Designing a nanobody against ParE

The target is the plasmid stabilization system protein ParE from Myxococcia, possibly a single domain of it: MIHLELHPGAAQEVDAIIDWYEDQREGLGAEFLAQLRRDLQSITENPRTNPPWPGARTRALDVRRFIMERFPFVLPYVMREDLVVVLAIAHVRRRPGYWLERAKPPRRR

The starting nanobody, numbered sequentially along its chain like the target: DVQLVESGGGLVQPGGSLRLSCAASGRLFGLHGMGWFRQAPGKAREFVVAIEFNDTTHDAVSLEGRFTISRDNAKNTVYLQINSLRPEDTAVYYCASSIRMTLPDEDSEDEYDYWGQGTLVTVSS

All structures and outcomes here are computed predictions, with no experiment behind them.

Round 1 makes the binder changes Arg27→His, Phe53→Trp and Pro104→Arg, and the predicted verdict is a large gain in affinity over the starting design. In CDR1, Arg27 lay against the target's Ile18 and formed a salt bridge with its Asp19. Histidine keeps Ile18, hydrogen bonds to Asp19 and adds contact with Asp15. In CDR2, Phe53 rested on the target's Leu4, Leu40 and Gln41. The broader tryptophan ring also covers Arg37, to which its backbone hydrogen bonds. In CDR3, position 104 gives up the target's His3 and merely grazes Leu83. Fuller coverage of the target's helices may explain the gain, and all three changes carry forward.

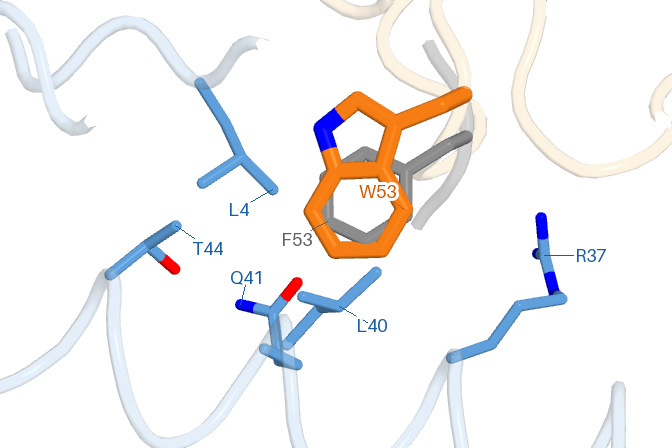
Phe53→Trp, with the old side chain gray, the new one orange, and the target's Leu4, Arg37, Leu40 and Gln41 blue. The close-ups each come from a single predicted structure, whose polar contacts are dashed; the text counts only contacts that most of the models share.

Round 2 tries His27→Arg alone. The modeled complex suggests that this loosens binding relative to the best design so far. Arginine restores the salt bridge with the target's Asp19 but leaves Asp15, and the binder's Leu31 loses the target's Val14. A positive charge seems a natural partner for this acidic patch, yet the compact ring apparently fits better. His27 stays.

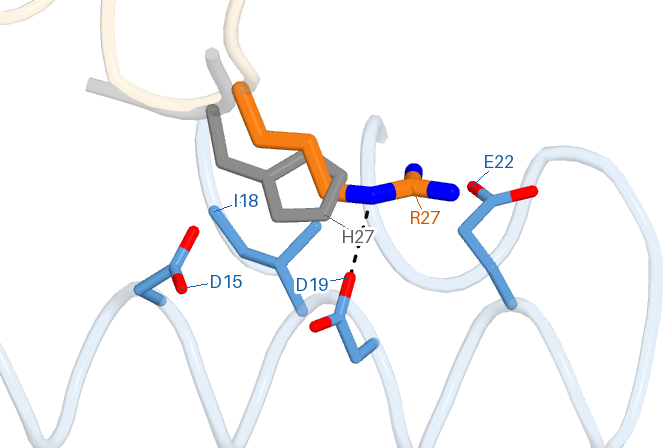
His27→Arg beside the target's Asp15, Ile18 and Asp19.

Round 3 combines His27→Arg, His32→Arg and Trp53→Phe. Predicted binding is reduced, tentatively, against the best design so far. Arg27 again lacks contact with the target's Asp15, and the smaller Phe53 no longer lies over the target's Arg37, although its backbone hydrogen bond survives. CDR1 position 32 has no stable partner with either side chain. Since Arg27 is unfavorable by itself, the other changes cannot be judged here. None is kept.

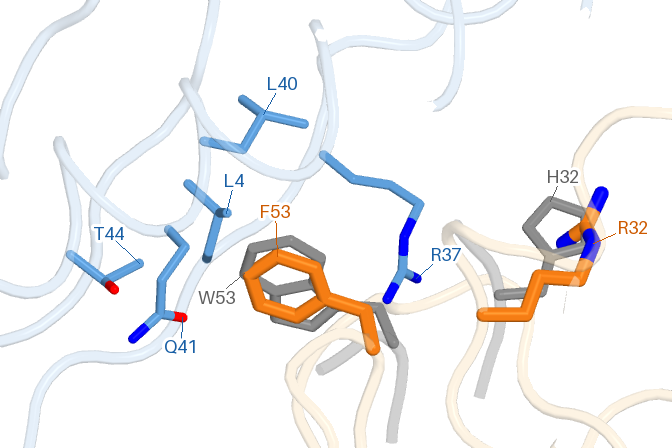
Trp53→Phe and His32→Arg, with the target's Leu4, Arg37, Leu40 and Gln41.

Round 4 brings His27→Met, Leu28→Phe and Trp53→Glu, and predicted affinity is severely compromised. The variant has no reliable placement on the target, so only the old contacts can guide us. His27 hydrogen bonded to the target's Asp19, which methionine is poorly equipped to do, and Leu28 sat against its Ala11 and Val14. Glutamate at 53 would put a charge where a large ring covered the target's leucines. Any of these could be costly, and all are discarded.

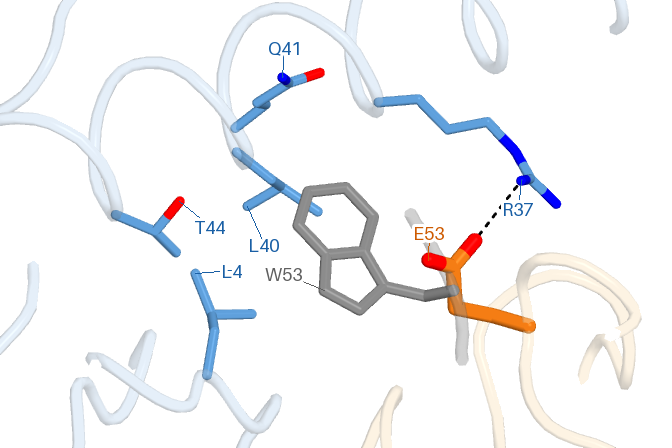
Trp53→Glu near the target's Leu4, Arg37, Leu40 and Gln41.

After round 5's Leu28→Asp, Met101→Leu and Arg104→Asn, predicted affinity stands far below that of the best design so far. The binding geometry is again uncertain. Met101, in CDR3, lay along the target's strand from Leu4 to Leu6, while Arg104 only brushed its Leu83. Aspartate at 28 is a plausible culprit, since it would bring a charge to the target's nonpolar Ala11 and Val14, but its effect is not isolated. The changes are dropped.

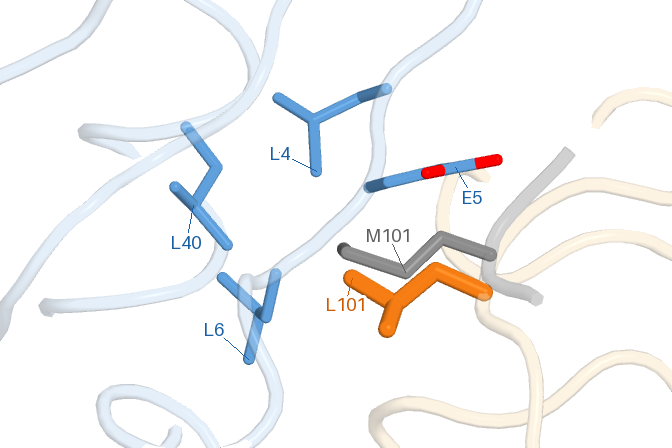
Met101→Leu beside the target's Leu4, Glu5, Leu6 and Leu40.

With round 6's Asp55→Val, Arg100→Pro and Arg104→Asp, the binder is predicted to hold the target far less avidly. No dependable complex emerges. Valine cannot keep the salt bridge that CDR2's Asp55 made with the target's Arg37. Both arginines had only marginal contacts, but replacing them makes CDR3 more negative near the target's Glu5, and proline restricts the backbone. The best design so far is unchanged.

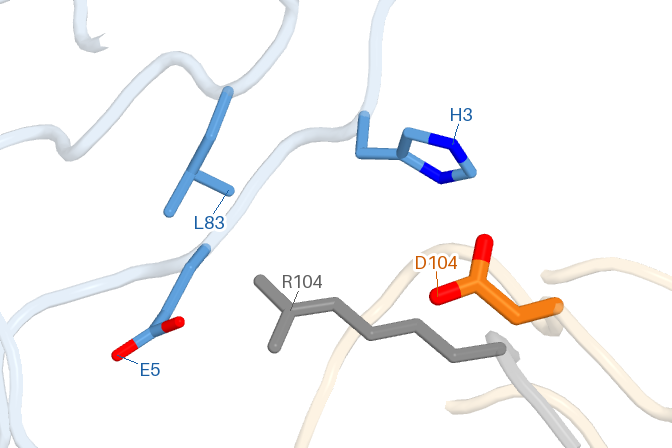
Arg104→Asp near the target's His3, Glu5 and Leu83.

Round 7 adds just a methyl group, Gly33→Ala in CDR1, and the predicted verdict is improved affinity over the best design so far. Neither residue makes steady contact with the target. The new interactions are in CDR3, where Thr102 hydrogen bonds to the target's His3 and Arg104 forms a salt bridge with its Asp82. Alanine allows fewer backbone conformations than glycine, so it may steady the loops from behind the interface. Ala33 carries forward.

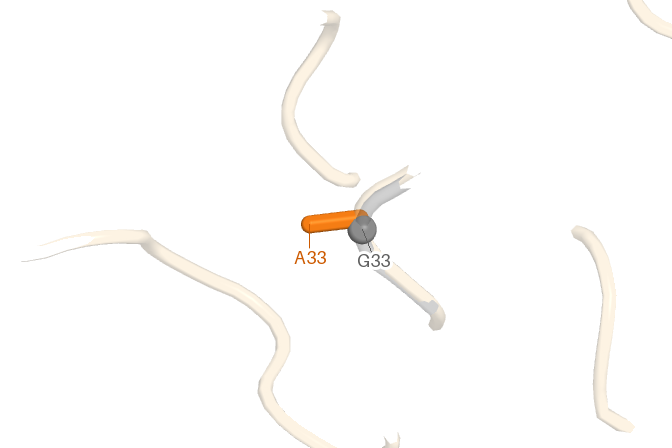
Gly33→Ala, with no target residue close enough to be drawn.

Round 8 tests Leu28→Trp, Gly30→Gln and Thr102→Ala. The modeled complex suggests much looser binding than in the best design so far. Trp28 extends beyond the target's Ala11 and Val14 to Asp15 and Leu33. Gln30 also meets that leucine but lacks Gly30's backbone hydrogen bond to the target's Arg37. Ala102 loses threonine's hydrogen bonds to the target's His3 and Leu4 backbone. The binder shifts, and Arg104 parts from the target's Asp82. Added bulk in CDR1 apparently fails to repay the lost anchoring, and nothing is retained.

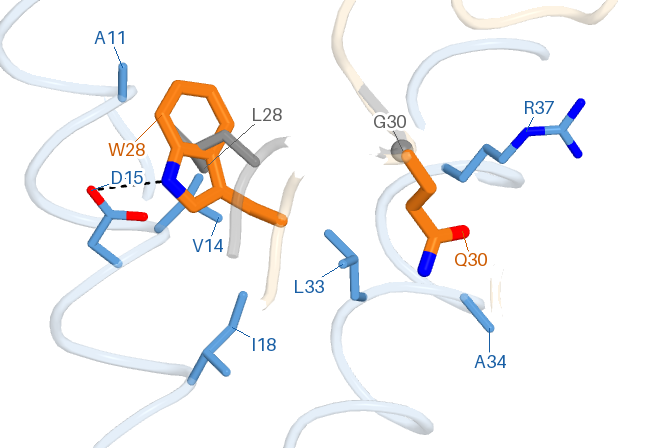
Leu28→Trp and Gly30→Gln, with the target's Ala11, Val14, Asp15, Leu33 and Arg37.

Round 9 introduces His32→Arg, Asp55→Glu and Met101→Pro. Predicted binding is improved, tentatively, over the best design so far. Position 32 still has no steady target contact, and position 55 loses what had become a faint touch on the target's Arg37. Pro101 keeps only Leu4 from methionine's stretch of target strand, while the binder's Arg100 settles against the target's Glu5. The contacts alone hardly explain the gain, though proline may hold CDR3 in a useful shape. All three changes carry forward.

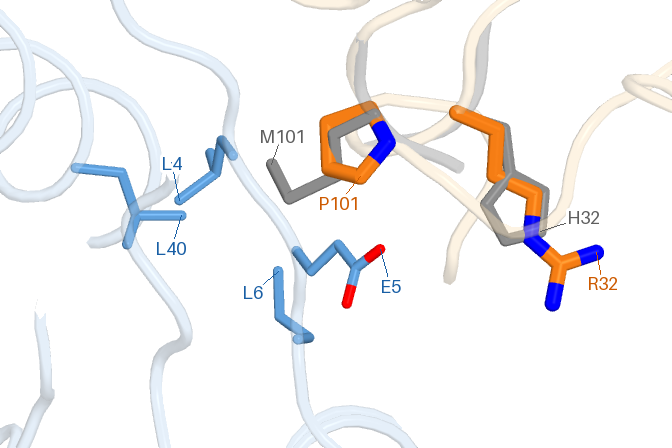
Met101→Pro and His32→Arg, with the target's Leu4, Glu5, Leu6 and Leu40.

Round 10 applies His27→Arg, Asn54→Asp and Arg100→Gly, and predicted affinity is badly compromised relative to the best design so far. Arg27 again pairs with the target's Asp19 and misses Asp15. Position 54, in CDR2, loses a slight contact with the target's Gln41. Gly100 has no side chain to continue the salt bridge with the target's Glu5, and the links from Thr102 and Arg104 to the target's His3 and Asp82 weaken or vanish. Both CDR1 and CDR3 seem to lose grip, and the variant is set aside.

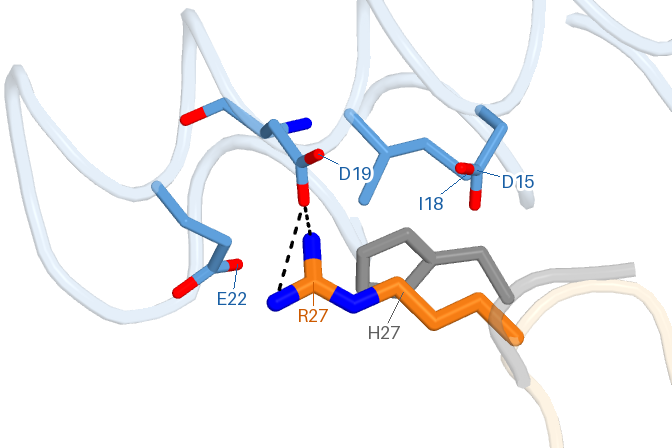
His27→Arg alongside the target's Asp15, Ile18 and Asp19.

After round 11's His27→Arg, Gly30→Asp and Pro101→Met, predicted affinity stands far below that of the best design so far. This time Arg27 forms salt bridges with both Asp15 and Asp19 of the target, and Met101 regains the target's Glu5 and Leu6. Asp30 leans on the target's Leu33 and Arg37 but forfeits glycine's backbone hydrogen bond. Meanwhile the binder's Leu28 and Trp53 lose the target's Ala11 and Leu4, respectively. New polar contacts may be a poor exchange for established nonpolar ones. The changes are not kept.

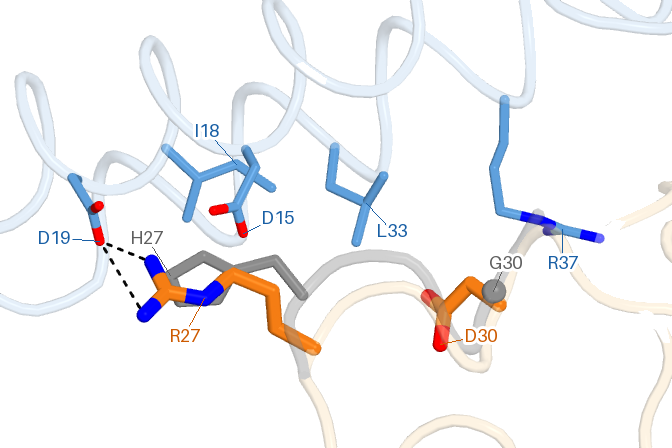
His27→Arg and Gly30→Asp, with the target's Asp15, Ile18, Asp19, Leu33 and Arg37.

With Pro101→His alone in round 12, the binder is expected to bind far less avidly than the best design so far. Histidine reaches past the target's Leu4 to Glu5 and Leu6, even hydrogen bonding to the Leu6 backbone. However, Arg100 no longer lies against the target's Glu5, Arg104 loses its salt bridge to Asp82, and Leu28 leaves Ala11. This supports the inference that proline matters through the way it positions its neighbors. Pro101 stays.

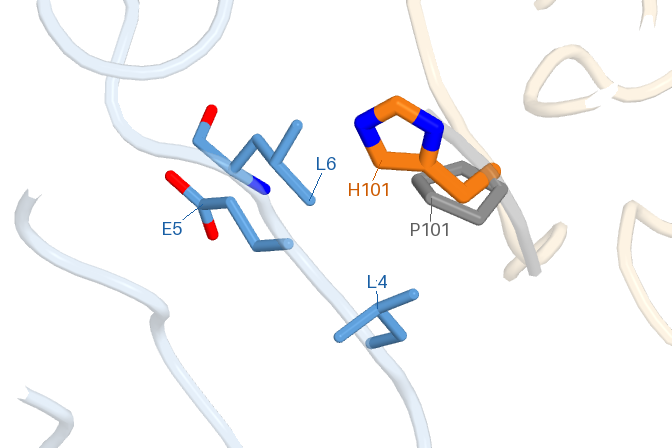
Pro101→His beside the target's Leu4, Glu5 and Leu6.

Round 13 makes Arg100→Gly, Pro101→Lys and Arg104→Pro, and the predicted verdict is a steep decline in affinity from the best design so far. The variant cannot be placed with confidence. It lacks the arginines that paired with the target's Glu5 and Asp82, and it has a flexible, charged residue where proline met the target's Leu4. Charge pairing and loop shape probably both suffer, and the changes are rejected.

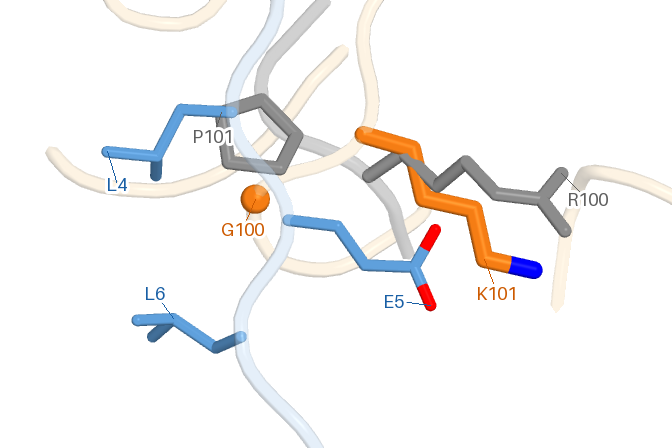
Pro101→Lys and Arg100→Gly by the target's Leu4, Glu5 and Leu6.

Round 14 combines His27→Arg, Arg100→Gly and Arg104→Pro. The modeled complex suggests far looser binding than in the best design so far. Arg27 is again without the target's Asp15. The CDR3 salt bridges to the target's Glu5 and Asp82 are gone, Pro104 only skims its His3, and Thr102 loses its hydrogen bond to that histidine. Keeping Pro101 is evidently not enough to offset these changes, and none carries forward.

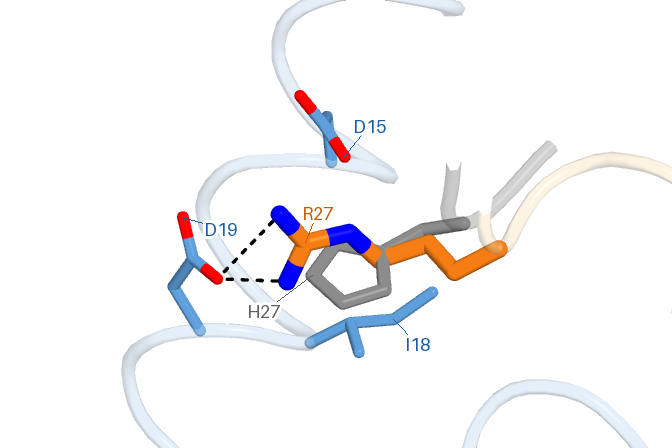
His27→Arg with the target's Asp15, Ile18 and Asp19.

Round 15 tests Arg32→Gly alone. Predicted binding is, tentatively, much reduced from the best design so far. Neither residue has a steady target partner, so direct contacts offer no explanation. CDR3 nevertheless shifts its contacts: Arg100 stops resting on the target's Glu5, and both Thr102 and Arg104 lose interactions with its His3. As at neighboring position 33, glycine may leave the loops too mobile. Arg32 stays.

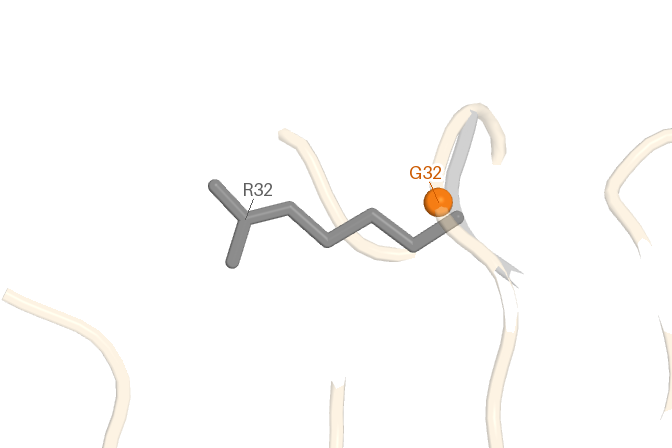
Arg32→Gly, with no target residue near enough to show.

Round 16 brings His27→Phe, Trp53→Tyr and Pro101→Glu, and predicted affinity is heavily compromised relative to the best design so far. No trustworthy binding geometry is found. Phenylalanine cannot supply histidine's hydrogen bond to the target's Asp19, and tyrosine offers less ring surface than tryptophan to its Leu4, Arg37, Leu40 and Gln41. Glutamate would remove proline's constraint and could repel the target's Glu5. These possible costs cannot be separated, and the variant is discarded.

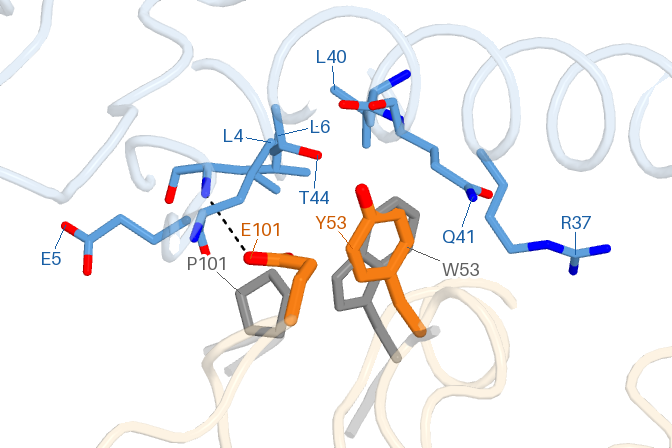
Trp53→Tyr and Pro101→Glu, with the target's Leu4, Glu5, Leu6, Arg37, Leu40 and Gln41.

After round 17's Thr102→Pro, Leu103→Arg and Arg104→Leu, predicted affinity stands far below that of the best design so far. The placement is again unreliable. Thr102 hydrogen bonded to the target's His3 and Leu4 backbone, and proline has neither its hydroxyl nor its backbone NH. Leu103 only grazed that histidine, while leucine at 104 cannot form a salt bridge with the target's Asp82. CDR3 probably loses its polar anchors, and the changes are dropped.

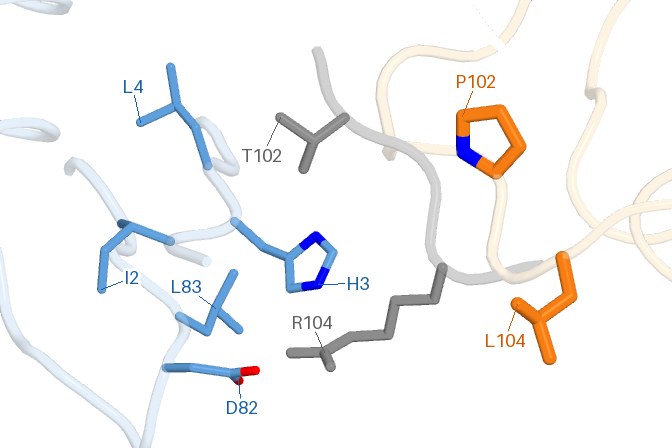
Thr102→Pro and Arg104→Leu, laid onto the earlier design's pose, with the target's His3, Leu4, Asp82 and Leu83.

The best design overall is that of round 9, carrying Arg27→His, His32→Arg, Gly33→Ala, Phe53→Trp, Asp55→Glu, Met101→Pro and Pro104→Arg. It is predicted to bind far better than the starting design, through a confidently modeled interface.

Its sequence is: DVQLVESGGGLVQPGGSLRLSCAASGHLFGLRAMGWFRQAPGKAREFVVAIEWNETTHDAVSLEGRFTISRDNAKNTVYLQINSLRPEDTAVYYCASSIRPTLRDEDSEDEYDYWGQGTLVTVSS

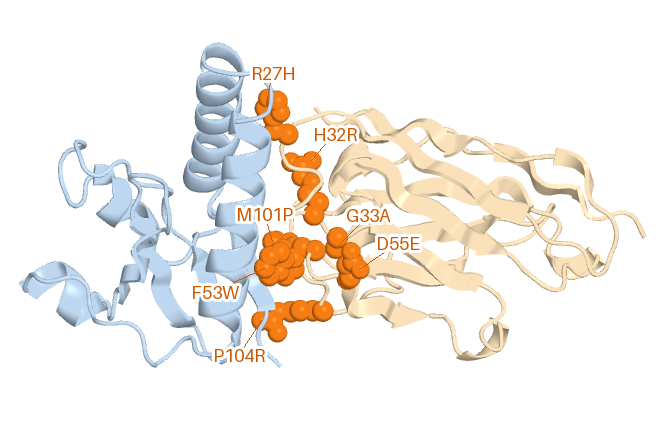
The whole final complex, with the target pale blue, the binder pale orange, and side chains that differ from the start as orange spheres.

For this target, the predictions favor a binder that covers the helical surface while holding the neighboring strand. In CDR1, they favor a compact, hydrogen-bonding histidine at 27 against the target's Asp15, Ile18 and Asp19, and leucines at 28 and 31 on the patch formed by its Ala11, Val14 and Leu33. Glycine at 30 goes with a backbone hydrogen bond to the target's Arg37. In CDR2, they favor a broad tryptophan ring at 53 over the target's Leu4, Arg37, Leu40 and Gln41.

In CDR3, they favor arginines at 100 and 104 for the target's Glu5 and Asp82, proline at 101 against its Leu4, and threonine at 102 to hydrogen bond with its His3 and strand backbone. Behind the interface, Arg32 and Ala33 are each preferred to glycine.

Single changes argue most directly against arginine at 27, histidine at 101 and glycine at 32 or 33. Combined changes argue less firmly against acidic residues on the nonpolar patches, side chains at 30, and loss of the CDR3 arginines or threonine. Throughout, the predictions favor preserving the fit of all the loops over adding contacts at any one position.